# Side-chain replacements in a minibinder against PCu(A)C

The target was the copper chaperone PCu(A)C from Vitreimonas, possibly a single domain of it: MFPQKIRVVAASIMLAALALAPESAAQQRVGAITIEDPWVATTNPGAEVAGGYVTLRNAGPQPDRLISADSTRAARVELHEMNMDNGVMRMRQVEGIDVPAGGVATLRPGGLHIMFFDIDAQFQEGQRIPVVLHFERAGDVRVDFVARPRLAPGAHNHEH

The starting binder had 63 residues: MKITLVYIDDELWIYTENPKLVIKYHEIILEIYKKLRPVKGVYEIHDTEDGYYVEEVENLNNQ

Backbone model:
């Protein structure tokens, strides 16, 4: 029986599989941080306040922190936390949002979020709202937050 | 049903028997929060079949 010399073929298949892995959709990165799904809720006409949301993924070995944000569409931008505790919800401004090493920070309605105060005009569906995020370690990144309607769980939207 | 909003000690406290109302009225809650930050107070958002209304229950800035 002949010895098998197929180790090159197996390695090629593994390398080909890795080489063929699809690149993620164009997601922004700053240092070790990946910015995923940045969005703001649409507002009513004349609204002065809006909420912003994003997932921050830290692939690095060091923790990071979102310490502030800015936008030309708002006079002031703050970081906030809403917590549920024993049936009581609390909301307060926070000094920063930790992004654990190798971990994720998720900003979402009912939790951590960005608040835009004194917005210069209504946020309408599909608008791109320019935001600069300031990370303690990774530095600054300009990200467009896309305005979209807040959807109830189980809504008849074909997308998540 | 209703949501009771109490602003004190740099926090907004949100009381409700139905947490889904917080999601439903999130934008209104933010607008009330902006109004309350310079002024302590208590507001209620009342969810009715015909819509909602807001009631200022107590103004704590009176000296």
């Amino acid at each position: 029986m002949f010895p098998q010399k197929i180790r090159v073929v197996a390695a090629s298949i593994m390398l080909a599989a890795l080489a063929l892995a699809p690149e993620s959709a164009a997601q922004q990165r700053v240092g070790a941080i990946t910015i995923e799904d940045p969005w703001v809720a649409t507002t009513n006409p004349g609204a002065e306040v809006a909420g912003g949301y994003v997932t921050l993924r830290n692939a690095g070995p060091q923790p990071d922190r979102l310490i502030s944000a800015d936008s030309t569409r708002a006079a002031r931008v703050e970081l906030h936390e809403m917590n549920m505790d024993n049936g009581v919800m609390r909301m307060r401004q926070v000094e920063g949002i930790d992004v654990p090493a190798g971990g994720v920070a998720t900003l979402r309605p009912g939790g951590l979020h960005i608040m835009f105060f004194d917005i210069d005009a209504q946020f309408q569906e599909g608008q791109r709202i320019p935001v600069v995020l300031h990370f303690e370690r990774a530095g600054d990144v300009r990200v467009d937050f896309v305005a979209r309607p807040r959807l109830a769980p189980g809504a008849h939207n074909h997308e998540h | 049903m209703k949501i009771t909003l109490v602003y004190i000690d740099d926090e907004l406290w949100i009381y409700t028997e139905n947490p889904k109302l917080v999601i439903k009225y999130h934008e209104i809650i933010l607008e009330i929060y902006k109004k309350l930050r310079p002024v302590k107070g208590v507001y209620e958002i009342h969810d009715t079949e015909d819509g909602y209304y807001v009631e200022e229950v107590e103004n704590l800035n009176n000296q």

The site lay largely on target strands, where Met82, Met89, Met91 and Met115 offered a nonpolar surface bordered by charged residues. The binder met it with its second strand and first helix. All structures and effects on binding were a model's plausible estimates, and none was measured. Each design was made from, and compared with, the best binder so far, termed the parent sequence.

## p.Ile14Pro + p.Val22Met + p.Glu31Met

The predicted effect of p.Ile14Pro + p.Val22Met + p.Glu31Met was strongly negative. Binder Ile14 and Val22 had rested against target Met82 and Met89, while Glu31 grazed target Ala47. Proline lacks an amide hydrogen and probably disturbed the backbone pairing between position 14 and target Met89. No reliable pose emerged, so the new contacts were unknown.

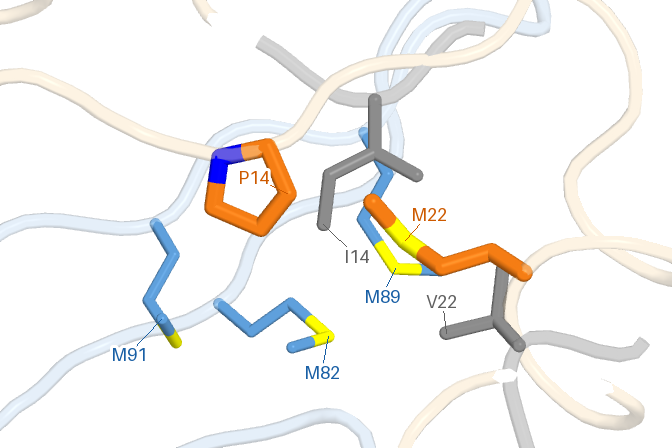
Binder p.Ile14Pro and p.Val22Met, laid onto the parent's pose near target Met82, Met89 and Met91, with old side chains gray, new ones orange and target residues blue. Only one of the repeated predictions is pictured each time, with dashes for its possible hydrogen bonds; a bond that most other predictions lack is treated as absent in the text.

## p.Leu12Trp + p.Ile14Lys + p.Leu30Arg

A large predicted loss followed p.Leu12Trp + p.Ile14Lys + p.Leu30Arg. Binder Leu12 had paired its backbone with target Met91, and Leu30 had lain against target Val49, Met91 and Met115. The complex could not be modelled reliably, but charges at positions 14 and 30 plausibly suited this nonpolar surface poorly.

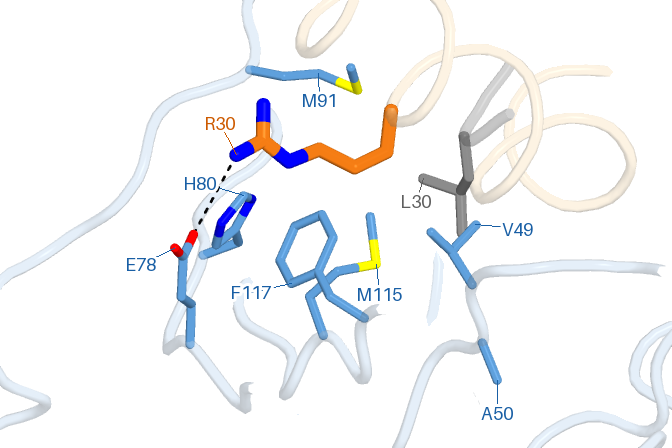
Binder p.Leu30Arg beside target Val49, Met91 and Met115.

## p.Ile14Tyr + p.Glu27Leu + p.Arg37Gln

Predicted affinity was much lower with p.Ile14Tyr + p.Glu27Leu + p.Arg37Gln, and the binder's placement became uncertain. Binder Glu27 had lacked a stable partner, whereas Arg37 had formed a salt bridge with target Glu78, close to the like-charged target Arg76. Neutral glutamine would remove attraction and repulsion alike, and tyrosine may have fitted poorly against the target methionines.

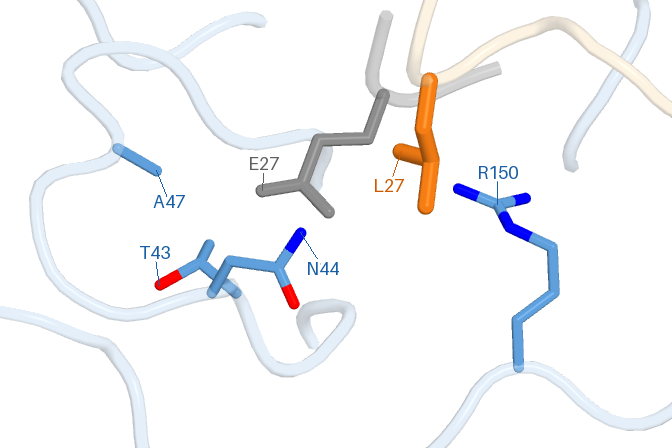
Binder p.Glu27Leu, laid onto the parent's pose near target Thr43, Asn44 and Arg150.

## p.Glu11Met + p.Glu27Lys + p.Glu31Asp

The combination p.Glu11Met + p.Glu27Lys + p.Glu31Asp was predicted to diminish binding sharply. Binder Glu11 had only brushed target Arg90, Met91 and Arg92, and the other two glutamates had contributed little. With no trustworthy pose, contacts did not explain the loss, although shedding negative charge near target arginines may have mattered.

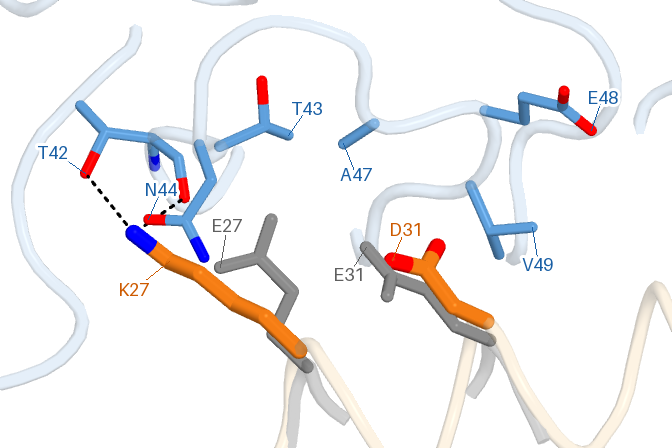
Binder p.Glu27Lys and p.Glu31Asp near target Thr43, Asn44, Ala47 and Glu48.

## p.Tyr15Asp + p.Pro19Glu + p.Leu30Val

For p.Tyr15Asp + p.Pro19Glu + p.Leu30Val, the predicted effect was negative and the pose unresolved. Binder Tyr15 had covered target Val88, a poor partner for aspartate, while Pro19 had made no lasting contact. Valine at position 30 is shorter than leucine and less suited to a helix, so it may have reached the target methionines less well.

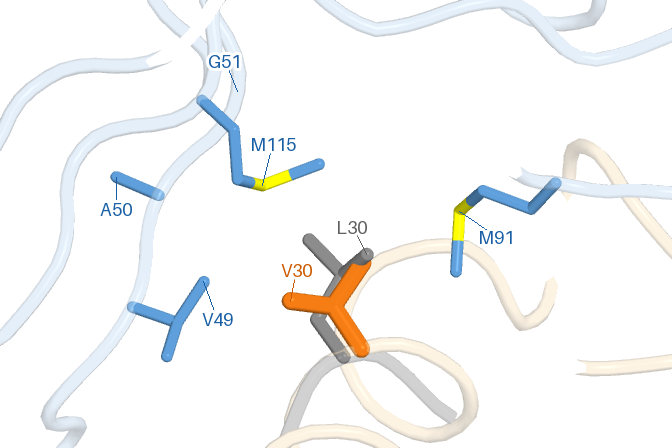
Binder p.Leu30Val facing target Val49, Met91 and Met115.

## p.Leu12Phe + p.Ile14Thr + p.Val22Phe

The design with p.Leu12Phe + p.Ile14Thr + p.Val22Phe showed a large predicted loss. All three binder positions had touched target methionines through aliphatic side chains. Two rigid rings may have crowded that surface, while threonine offered less nonpolar area than isoleucine. No dependable structure was available to test either inference.

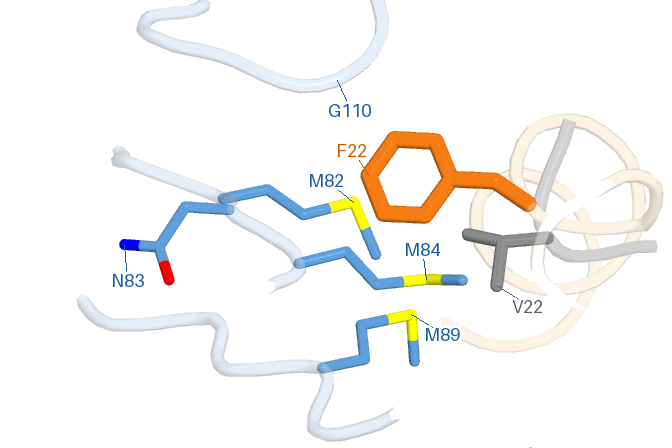
Binder p.Val22Phe near target Met82, Met84 and Met89.

## p.Thr16Leu + p.Lys34Arg + p.Arg37Asn

Predicted affinity fell with p.Thr16Leu + p.Lys34Arg + p.Arg37Asn, and the model settled on no clear pose. Binder Thr16 had no regular partner, but Lys34 had formed salt bridges with target Glu48 and Asp118 while lying against target Val49 and Phe117. Arginine kept that charge in a different shape, whereas asparagine at position 37 could not preserve the salt bridge to target Glu78.

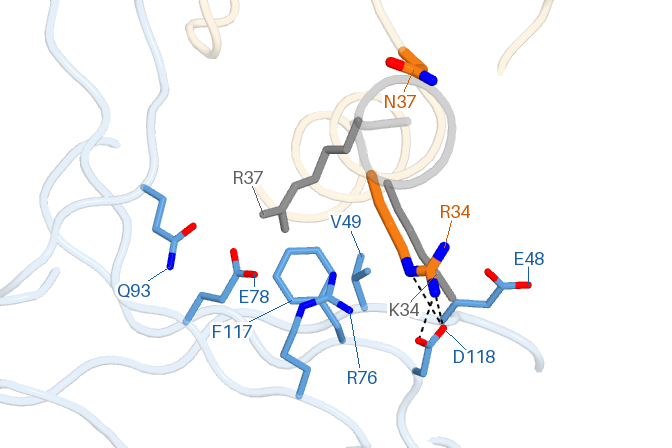
Binder p.Lys34Arg and p.Arg37Asn among target Glu48, Arg76, Glu78 and Asp118.

## p.Asp10Glu + p.Leu12Met + p.Glu27Tyr

Together, p.Asp10Glu + p.Leu12Met + p.Glu27Tyr were predicted to diminish binding. Of the three original binder residues, only Leu12 had consistently met the target, at Met91. Flexible methionine may have held that contact less firmly, but the binder's position was too uncertain to establish a cause.

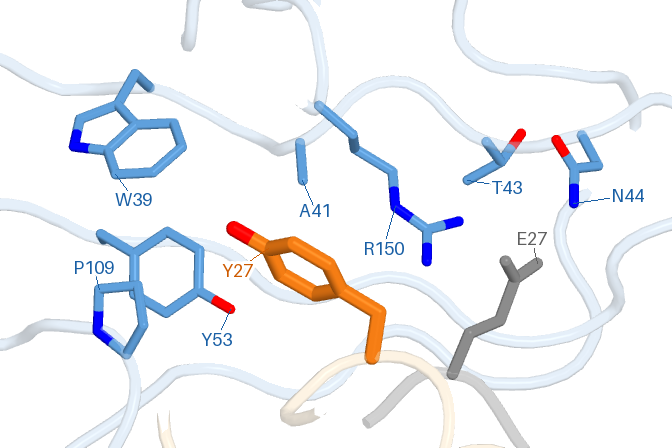
Binder p.Glu27Tyr near target Thr43, Asn44, Tyr53 and Arg150.

## p.Glu11Leu + p.Leu12Ile + p.Pro19Asp

A predicted loss accompanied p.Glu11Leu + p.Leu12Ile + p.Pro19Asp, again without a credible pose. Leucine at binder position 11 removed an acid near target Arg90 and Arg92. Isoleucine at position 12 moved the side-chain branch closer to the backbone, perhaps altering the fit against target Met91.

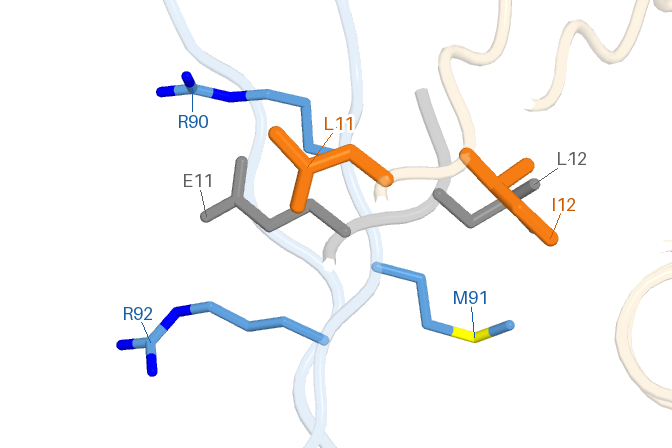
Binder p.Leu12Ile and p.Glu11Leu alongside target Arg90, Met91 and Arg92.

## p.Pro19Ser + p.Glu27Leu + p.Lys34Trp

The predicted effect of p.Pro19Ser + p.Glu27Leu + p.Lys34Trp was negative. Only Lys34, of these binder residues, had held steady target contacts. Tryptophan could offer nonpolar surface to target Val49 and Phe117 but no charge to target Glu48 and Asp118, a plausible cost that the ill-defined pose could not confirm.

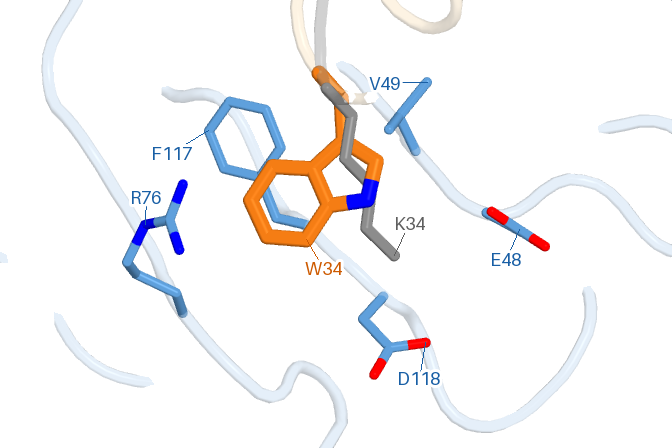
Binder p.Lys34Trp beside target Glu48, Val49, Phe117 and Asp118.

## p.Leu12Ile + p.Ile14Gly + p.His26Asp

With p.Leu12Ile + p.Ile14Gly + p.His26Asp, predicted affinity was lower and docking unreliable. Glycine removed the side chain at binder position 14 and probably loosened the strand. Binder His26 had leaned on target Tyr53 and Met82, which a small, charged aspartate would be expected to cover poorly.

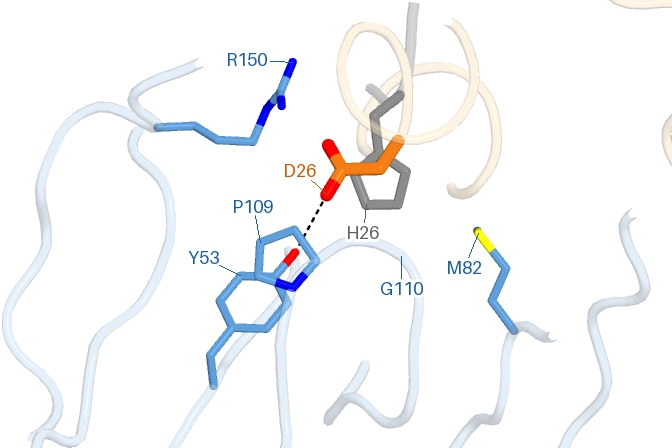
Binder p.His26Asp near target Tyr53, Met82 and Arg150.

## p.Trp13Phe + p.Glu27Asp + p.Tyr33Trp

The replacements p.Trp13Phe + p.Glu27Asp + p.Tyr33Trp brought a predicted loss and left the new contacts undetermined. Binder Trp13 had lain across target Val88 and Arg90. Binder Tyr33 had hydrogen-bonded to target His80 and nestled against target Met91 and Met115, an arrangement that tryptophan, larger and without a hydroxyl, may not have reproduced.

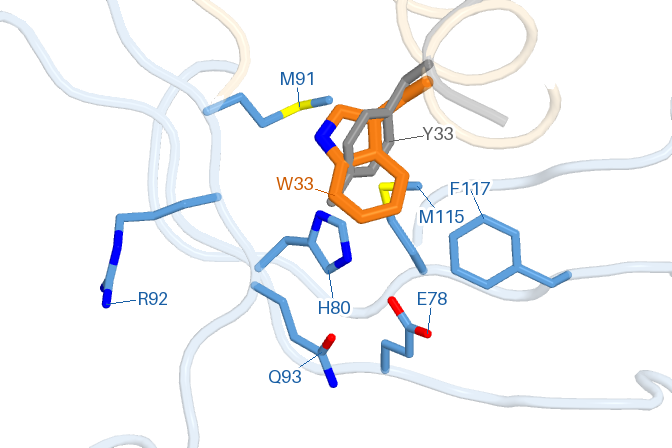
Binder p.Tyr33Trp among target His80, Met91, Met115 and Phe117.

## p.Glu11His + p.Leu12Phe + p.Glu31Asp

Binding was predicted to diminish with p.Glu11His + p.Leu12Phe + p.Glu31Asp. The binder again lost an acid near target Arg90 and Arg92 and exchanged the leucine on target Met91 for a ring. Either might have contributed, but no convincing pose was obtained, and the three effects could not be separated.

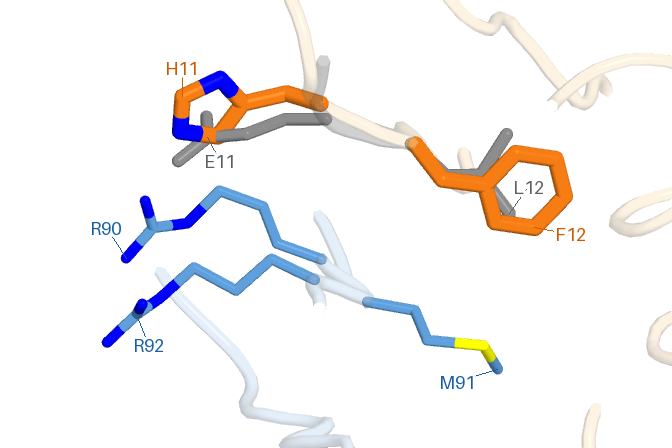
Binder p.Leu12Phe and p.Glu11His next to target Arg90, Met91 and Arg92.

## p.Ile14Val + p.Tyr15Phe + p.Leu30Pro

For p.Ile14Val + p.Tyr15Phe + p.Leu30Pro, predicted affinity was lower. The two strand replacements were conservative, but proline probably distorted the binder helix where Leu30 had met target Val49, Met91 and Met115. The pose was indeterminate, and the starting binder remained the parent sequence.

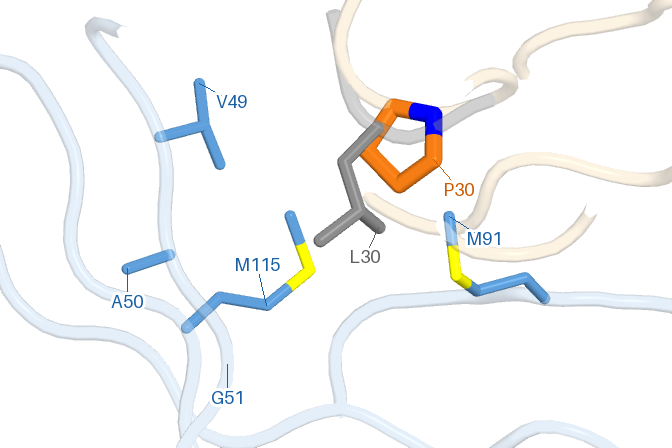
Binder p.Leu30Pro, laid onto the parent's pose near target Val49, Met91 and Met115.

## p.Asp10Phe + p.Ile23Leu + p.Asp50Asn

The combination p.Asp10Phe + p.Ile23Leu + p.Asp50Asn was predicted to boost binding and became the parent sequence. Binder Phe10 skimmed target Met91 and Arg92, where aspartate had made no stable contact. Binder Leu23, like isoleucine, only grazed target Arg150, and position 50 still had no consistent partner.

The clearer changes lay elsewhere: binder Glu27 now met target Thr43, and binder Glu31 rested on target Ala47 and hydrogen-bonded to the backbone of target Glu48. Leucine may have steadied the helix, but the replaced residues' own contacts did little to explain the gain.

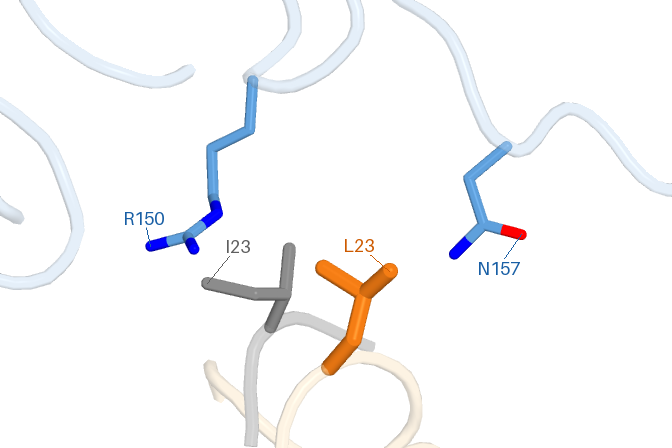
Binder p.Ile23Leu near target Arg150 and Asn157.

## p.Ile8Glu + p.Phe10Asp + p.Glu27Asp

Against the new parent sequence, p.Ile8Glu + p.Phe10Asp + p.Glu27Asp gave a predicted loss and was not retained. Binder position 8 had no steady contact before or after, and the restored Asp10 brushed only target Arg92. Binder Glu27 had touched target Thr43 and hydrogen-bonded to target Asn44, whereas the shorter Asp27 formed a salt bridge with target Arg150. That exchange may have been unfavorable here, although losing Phe10 or the strand's nonpolar Ile8 could equally have been responsible.

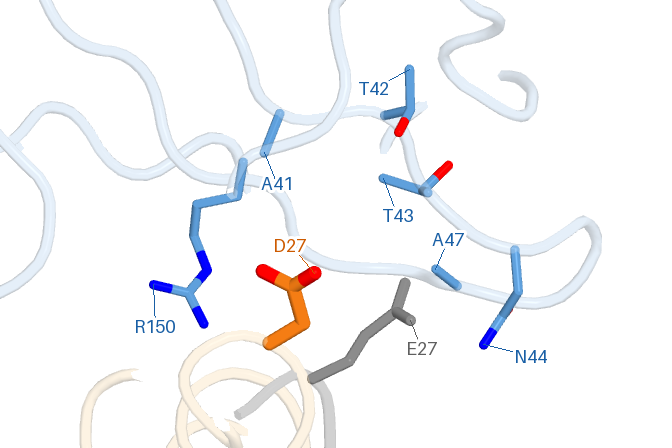
Binder p.Glu27Asp with target Thr43, Asn44 and Arg150.

## p.Trp13Leu + p.His26Trp + p.Glu27Asp

The predicted effect of p.Trp13Leu + p.His26Trp + p.Glu27Asp was strongly positive, and all three were kept. Binder Leu13 preserved the contacts with target Val88 and Arg90. In the parent sequence, binder His26 had touched and hydrogen-bonded to target Arg150. Trp26 hydrogen-bonded to target Tyr53 and spread across target Met82, Met91, Pro109, Gly110, His113 and Arg150, while binder Asp27 again traded target Thr43 and Asn44 for the salt bridge to Arg150.

The pose shifted: binder Leu23 reached target Pro109, binder Lys24 gained a backbone hydrogen bond with target Arg150, and binder Leu30 left target Val49. The broad indole, which combines nonpolar area with a hydrogen-bond donor, offered a plausible explanation, but no design isolated it. Asp27 had also appeared in two predicted losses, so any benefit from it probably depended on context.

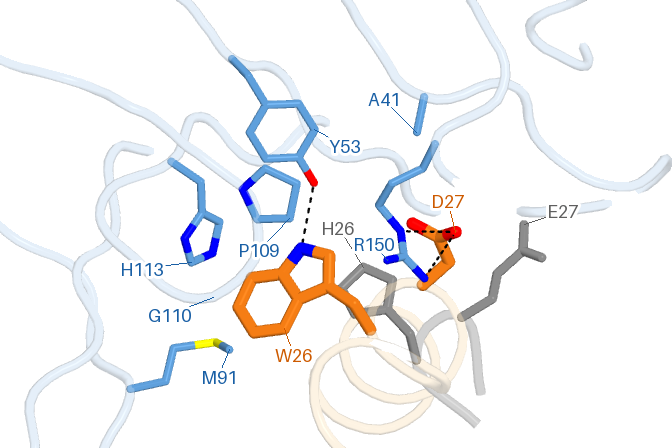
Binder p.His26Trp and p.Glu27Asp amid target Tyr53, Met91, Pro109, His113 and Arg150.

## What the predictions favored

The best design carried p.Asp10Phe + p.Trp13Leu + p.Ile23Leu + p.His26Trp + p.Glu27Asp + p.Asp50Asn, with a confidently modelled interface and much higher predicted affinity than the starting binder.

Its sequence was: MKITLVYIDFELLIYTENPKLVLKYWDIILEIYKKLRPVKGVYEIHDTENGYYVEEVENLNNQ

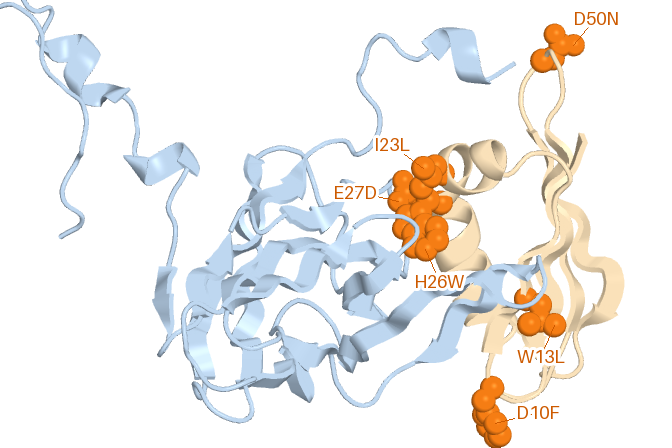
The final complex, with the target pale blue, the binder pale orange and side chains differing from the start as orange spheres.

The predictions favored a binder strand paired with the backbone of target Met89 and Met91 through aliphatic Leu12 and Ile14, with Leu13 and Tyr15 covering target Val88. On the binder helix, they favored nonpolar Val22, Leu23 and Leu30 over the target's methionines and Pro109, a large aromatic donor at position 26 beside target Tyr53, and tyrosine at position 33 for target His80.

Complementary charges bordered this core: binder Glu11 and Asp27 faced target Arg90 and Arg150, respectively, binder Lys34 faced target Glu48 and Asp118, and binder Arg37 faced target Glu78.

Every design that replaced binder Glu11, Leu12, Ile14, Tyr15, Val22, Leu30, Glu31, Tyr33, Lys34 or Arg37 gave a predicted loss, although always alongside other replacements. With that caveat, the predictions argued against proline in the contacting strand or mid-helix, charges or extra bulk at positions 12, 14, 22 and 30, and removal of the bordering salt bridges.